User: The target is the DUF1499 domain-containing protein from Salinivibrio.

Target sequence: MGKNLLGLIVLFTLFGCSKGGPMAKQPPVTACGDSPNCVSTEDTRATFQLAPLPLANTDVALATIVEKIASMPGAQVVAAQENYAHLRFTTRVLRFVDDVEVSLSDNQLALRSASRIGYYDFGANRRRADAIRRTLVEAKLVRPSGDH

Starting minibinder: MSDYEKLMREIRRAYKFFSENAEEYGMTKEGVREFFEILRERVEEAPELSREEKEEIKEVISEYLREMSQ

Here is the predicted structure of the unmutated complex.
Amino acid sequence: MGKNLLGLIVLFTLFGCSKGGPMAKQPPVTACGDSPNCVSTEDTRATFQLAPLPLANTDVALATIVEKIASMPGAQVVAAQENYAHLRFTTRVLRFVDDVEVSLSDNQLALRSASRIGYYDFGANRRRADAIRRTLVEAKLVRPSGDH
Amino acid sequence: MSDYEKLMREIRRAYKFFSENAEEYGMTKEGVREFFEILRERVEEAPELSREEKEEIKEVISEYLREMSQ
């Protein structure tokens, strides 16, 4: 029986403004679970944390970002919504699968990259997130660090 | 780079990561050995690799497994 650690599924409790019902329509990108096979902009723990990904300007659309990420080797779009998308990265020979989730909030890109299988990722998700950052900075969709 | 070269690089990188980061990430020899054992099995079944390429990669993995058994 294999150990499948899919990362933390956090039930997002939708809440509205002071007047009532929930306003959010899609799941937010969340912090990581407990397995050291994940990085997230929404985590504060050193081994899980990613630096913020500020958008180059307020006109950057998530769809444009997703198209750019999807052009990277092994990437495939699993689901895409207005302010949330899920991509899957599959390694070529060994077929390890990592899940990448992105969303836009407050002129920033929230990003989570996590392994689907295996307790350790040996830094693979941090390297993937760094590659995504570089790709988006080169495409002028995300600002370089220290440019604000 | 060939599939062989990319895979060998990733395998060496994984072991280097363990060597340098085990304490910070709470990595144990037992857990890391299990990963490399799975990796060796998957290498054996990879159609992208020649028989000689499989043997070379499995040799590197086997050396890492021996080092972790000390």

The structures and binding effects are model predictions, so experiments might show something different.

What happens in the first trial, with binder methionine 68 to leucine?

Expert: Predicted affinity rises, and this design becomes the template for further replacements. Neither side chain at this helix 3 position keeps contact with the target, so the contacts leave the gain unexplained.

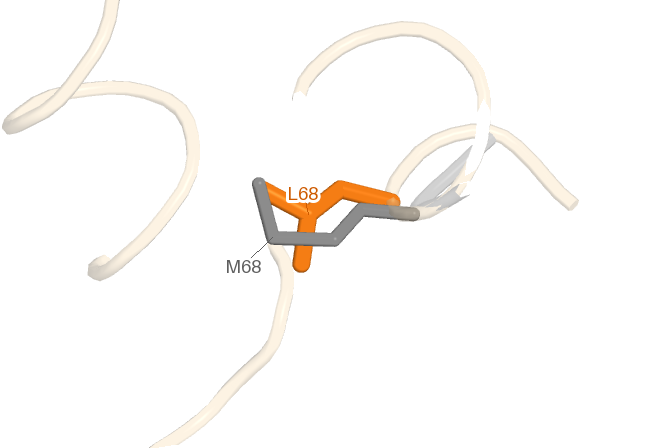
Methionine 68 to leucine, with the old side chain gray and the new one orange; target residues, blue in other close-ups, are too distant to appear. Here and below, any dashes link polar atoms that lie close in one sampled model; the text goes by what most predictions agree on, which may be fewer bonds.

User: What about phenylalanine 35 to tyrosine, glutamate 45 to lysine and leucine 68 back to methionine, together?

Expert: Predicted binding is greatly reduced. In helix 2, Tyr35 still rests against target Phe122, while positions 45 and 68 have no lasting target contact. The binder gains contacts around target Leu94 to Phe96 but loses those from Phe17 to target Gly123 and from Glu24 to target Thr47. Undoing Leu68 may contribute, though the effects cannot be separated.

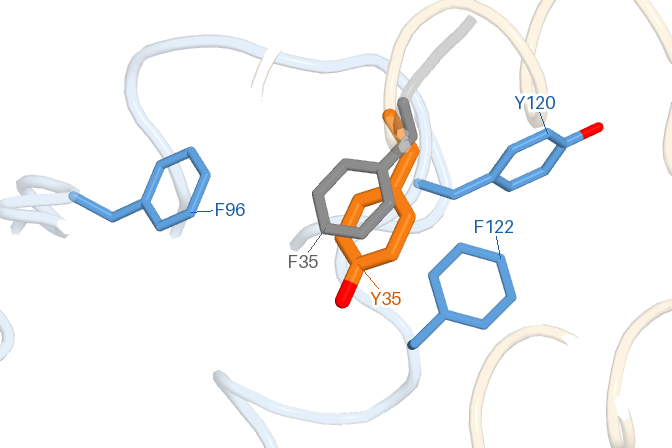
Phenylalanine 35 to tyrosine, beside target Phe96, Tyr120 and Phe122.

User: How does methionine 27 to valine fare?

Expert: The modelled interface deteriorates sharply. In the template, Met27 reaches from the loop between helices 1 and 2 to target Tyr120 and Phe122. With valine, the binder cannot be placed reliably. A short, branched side chain may be unable to reach these rings.

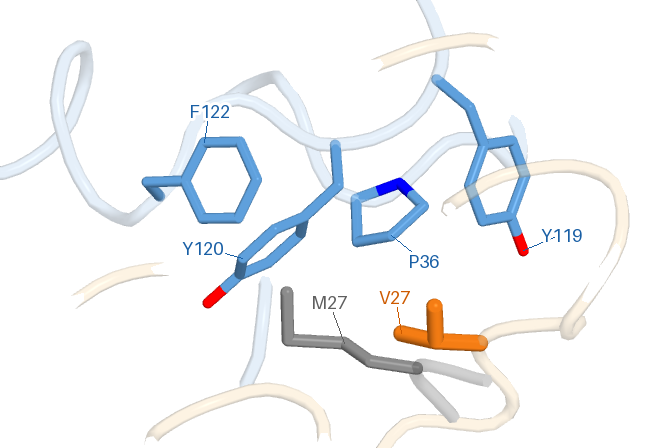
Methionine 27 to valine, near target Pro36, Tyr119, Tyr120 and Phe122.

User: And aspartate 3 to serine, phenylalanine 18 to isoleucine and methionine 27 to arginine?

Expert: This combination is predicted to impair binding severely. It removes Asp3's salt bridge to target Arg92, changes helix 1's Phe18 beside target Phe122, and puts a charge where Met27 meets the aromatic rings. No dependable bound arrangement emerges, so the new contacts are unknown and no replacement can be singled out.

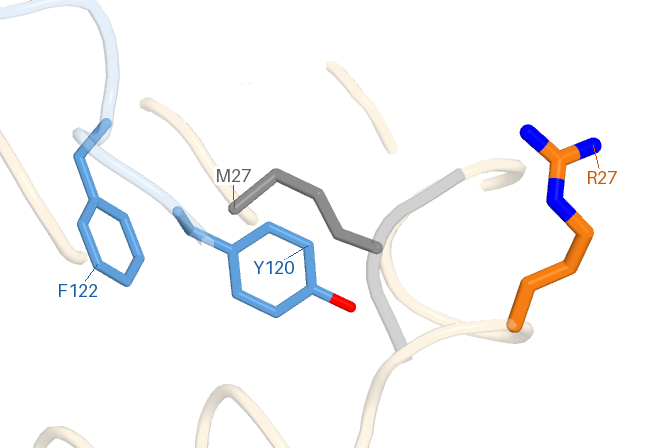
Methionine 27 to arginine, overlaid on the template's pose, with target Tyr120 and Phe122.

User: What does arginine 42 to leucine do?

Expert: Predicted affinity falls steeply. Arg42, in helix 2, lies against target Phe96 and hydrogen-bonds to the backbone of target Leu94. Leucine keeps the ring contact, but its side chain cannot donate a hydrogen bond, which probably explains the loss.

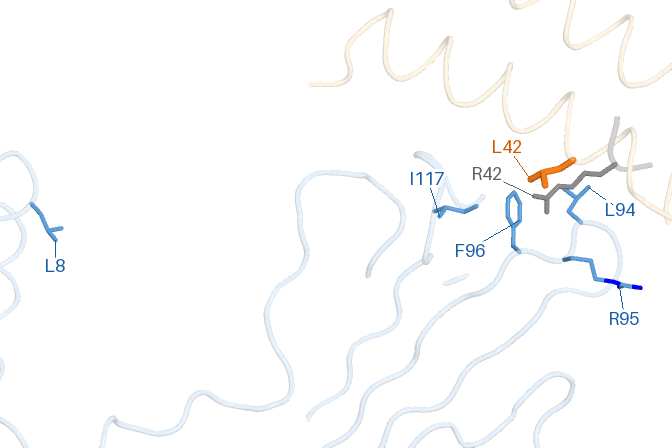
Arginine 42 to leucine, with target Leu94, Arg95, Phe96 and Ile117.

User: What about tyrosine 25 to methionine?

Expert: Predicted binding is much reduced. Tyr25, at the end of helix 1, rests on target Thr47, whereas methionine only grazes target Thr47 and Pro36. Binder Glu24 also loses Thr47, and binder Leu39 loses target Leu94, despite added helix 2 contacts nearby. A rigid ring may support this edge better than a flexible chain.

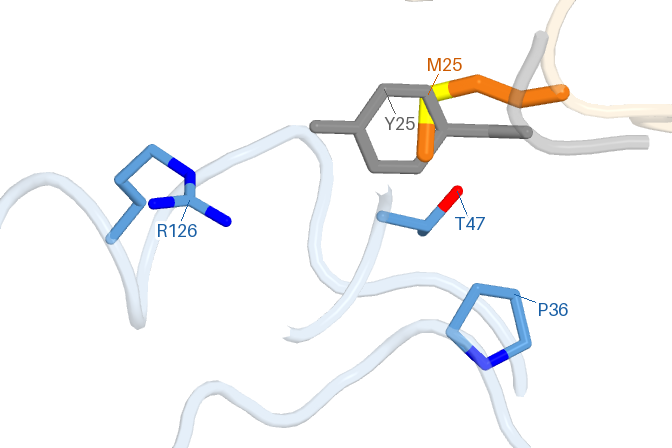
Tyrosine 25 to methionine, near target Pro36, Thr47 and Arg126.

User: And phenylalanine 35 to methionine?

Expert: The modelled interface improves, and Met35 joins Leu68 in the template. Where phenylalanine meets target Phe122, methionine also reaches target Gly118 and Tyr120, suggesting that a flexible chain follows this loop more closely. Along helix 2, Ile38 gains target Phe96, and Arg42 adds packing with target Leu94 and a hydrogen bond to target Arg95's backbone. Binder Leu39 loses its contact with Leu94.

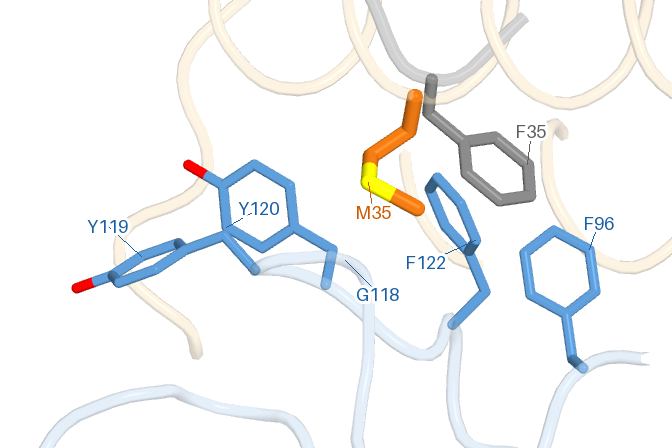
Phenylalanine 35 to methionine, with target Phe96, Gly118, Tyr120 and Phe122.

User: What follows from glutamate 10 to glutamine, alanine 14 to tyrosine and threonine 28 to methionine?

Expert: Predicted affinity falls far below the template's. In helix 1, neutral Gln10 loses the salt bridge to target Arg127, and the much bulkier Tyr14 still meets target Phe122. In the loop, Met28 lacks threonine's backbone hydrogen bond with target Tyr120. Binder Leu7 also loses target Val93, and Arg42 its bond to target Arg95. Any of these changes could contribute.

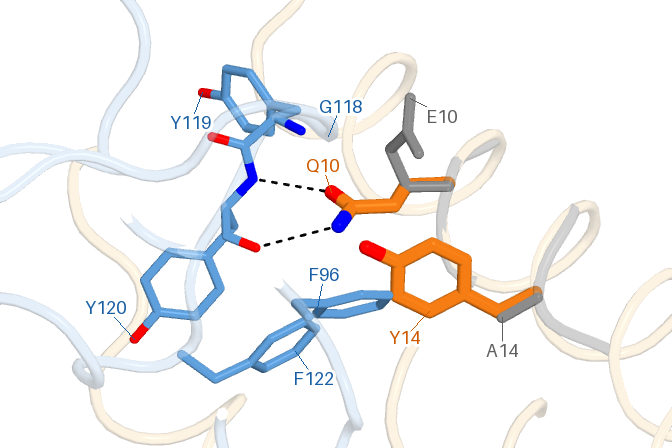
Alanine 14 to tyrosine and glutamate 10 to glutamine, with the old binder overlaid on the new pose near target Phe96, Tyr120 and Phe122.

User: How about valine 43 to phenylalanine?

Expert: This replacement is predicted to impair binding greatly. Val43 in helix 2 only brushes target Leu94, and the variant has no trustworthy placement on the target. The large ring may crowd the interface or the binder's own helices.

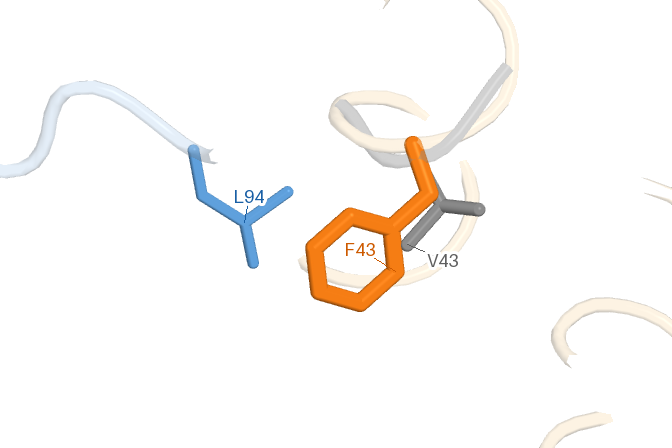
Valine 43 to phenylalanine, overlaid on the template's pose beside target Leu94.

User: What does aspartate 3 to glutamate do?

Expert: The modelled interface deteriorates markedly. At the start of helix 1, Glu3 keeps the salt bridge to target Arg92 and the contact with target Val93, but no longer nestles against Arg92. Binder Leu7 loses Val93, and binder Arg13 stops packing against target Arg127. The charge is the same, so the extra length may be shifting the helix.

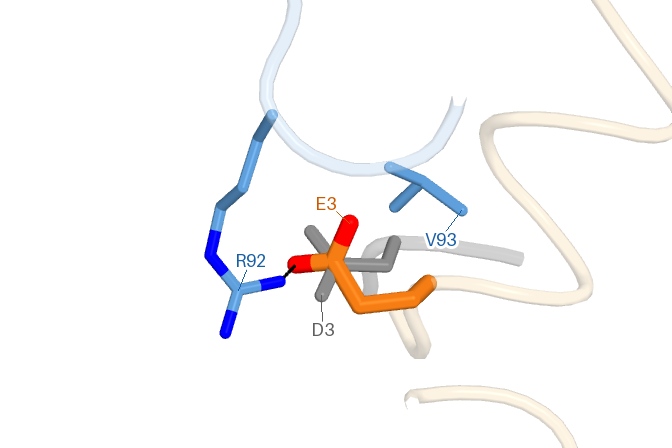
Aspartate 3 to glutamate, with target Arg92 and Val93.

User: And arginine 42 to isoleucine?

Expert: Predicted binding is strongly reduced. Isoleucine still touches target Leu94 and Phe96 but gives up the hydrogen bonds to the backbone of target Leu94 and Arg95. Binder Leu39 regains Leu94, while binder Ile38 and Leu49 lose target Phe96 and Val93, respectively. Nonpolar contact seems a poor substitute for those bonds.

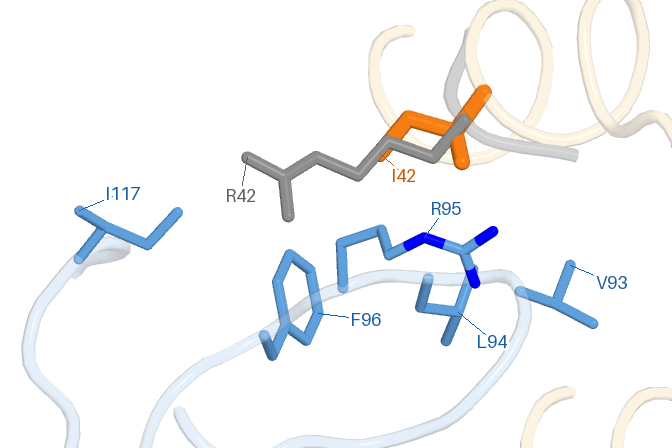
Arginine 42 to isoleucine, near target Val93, Leu94, Arg95 and Phe96.

User: What about serine 19 to glutamate, glutamate 45 to lysine and glutamate 48 to alanine?

Expert: Together they are predicted to improve binding, and all three enter the template. Ala48, in the loop after helix 2, gives up glutamate's salt bridge to target Arg95 and only skims target Val93, while binder Val43 now settles against target Leu94. Positions 19 and 45, in helices 1 and 2, make no persistent target contact before or after. Closer nonpolar packing may outweigh the lost salt bridge, but no single replacement can take the credit.

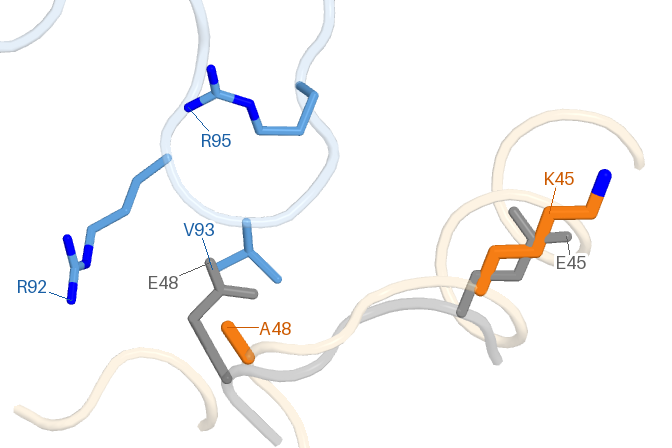
Glutamate 48 to alanine and glutamate 45 to lysine, with target Arg92, Val93 and Arg95.

User: How does arginine 42 to isoleucine fare on this template?

Expert: Predicted affinity again falls sharply. Packing with target Leu94 and Phe96 survives, but the hydrogen bonds to the target backbone disappear, and binder Ile38 loses Phe96 as before.

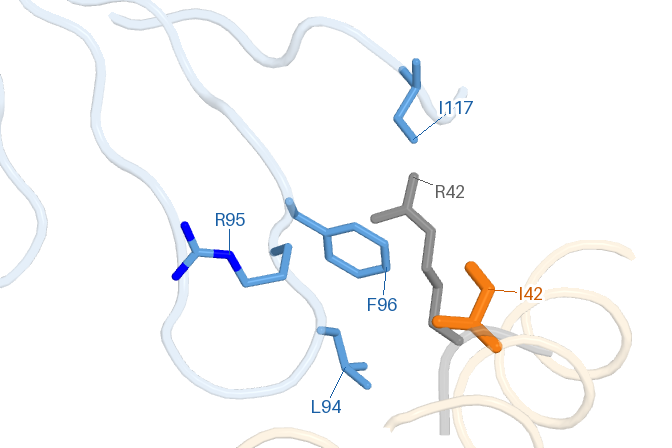
Arginine 42 to isoleucine, beside target Leu94, Arg95, Phe96 and Ile117.

User: What about tyrosine 25 to histidine?

Expert: Predicted binding is reduced. Both rings lie against target Thr47, so the contacts do not explain the difference. The loss is milder than with methionine on an earlier template, suggesting that a smaller ring partly fills tyrosine's role.

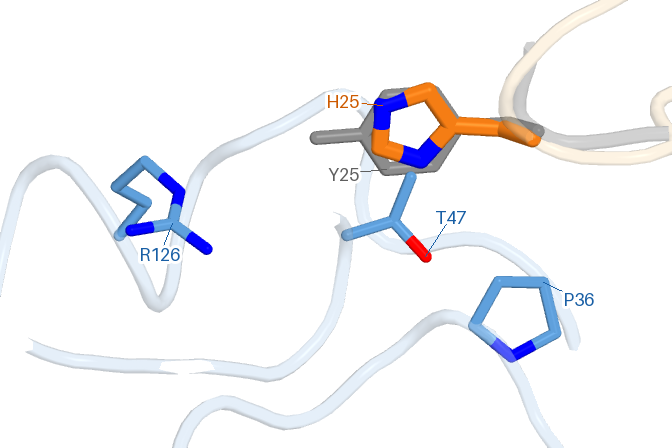
Tyrosine 25 to histidine, with target Pro36, Thr47 and Arg126.

User: And arginine 42 to leucine on the current template?

Expert: The modelled interface deteriorates greatly. Leucine retains only target Phe96, losing the packing with target Leu94 and the backbone hydrogen bonds, and binder Ile38 loses Phe96. Every leucine or isoleucine variant here lacks those bonds, making their loss the likely cause.

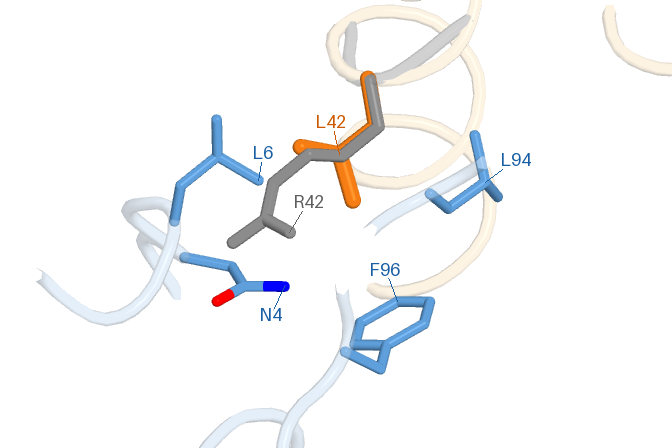
Arginine 42 to leucine, with the old binder overlaid on the new pose near target Asn4, Leu6, Leu94 and Phe96.

User: What does glutamate 24 to leucine do?

Expert: Predicted binding is essentially unchanged, and the template keeps Glu24. Either side chain leans on target Thr47 from the end of helix 1, so the charge appears to matter little.

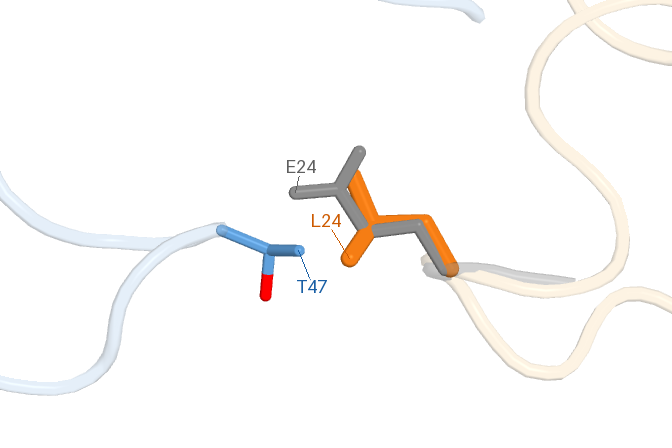
Glutamate 24 to leucine, beside target Thr47.

User: Which design is best overall?

Expert: The template carrying Glu19, Met35, Lys45, Ala48 and Leu68. Its predicted binding is greatly improved over the start, and its interface is modelled with confidence.

Final sequence: MSDYEKLMREIRRAYKFFEENAEEYGMTKEGVREMFEILRERVEKAPALSREEKEEIKEVISEYLRELSQ

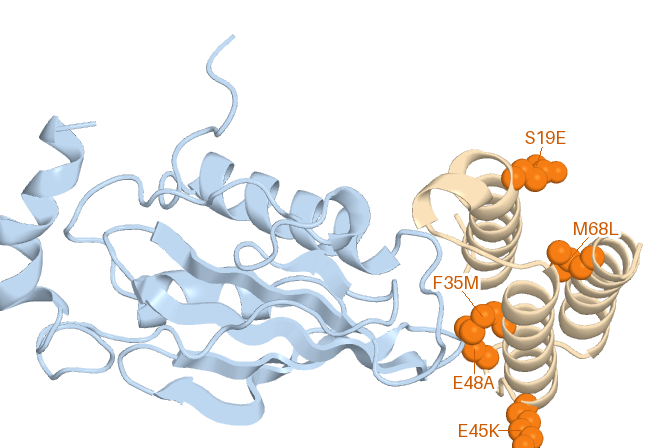
The final complex, with the target pale blue, the binder pale orange and side chains that differ from the start as orange spheres.

User: What does this target want from a binder?

Expert: The predictions favor nonpolar cover for two target patches. Target Tyr120 and Phe122 take flexible methionines at binder positions 27 and 35, along with Val32, while binder Ala14, Phe17 and Phe36 further surround Phe122. Target Val93, Leu94 and Phe96 take the binder's aliphatic Leu7, Ile38, Leu39, Val43 and Leu49.

They also favor arginine at binder position 42, which combines packing with hydrogen bonds to the target backbone, a short aspartate at 3 facing target Arg92, and tyrosine at 25 against target Thr47. Binder Glu10's salt bridge to target Arg127 and Thr28's backbone bond with target Tyr120 persist in the best design, though neither is tested alone.

The predictions argue against leucine or isoleucine at binder position 42, valine at 27, phenylalanine at 43, glutamate at 3, and methionine or histidine at 25. At these positions, side-chain length, shape and hydrogen bonding appear to matter beyond simply supplying a matching charge or a nonpolar surface.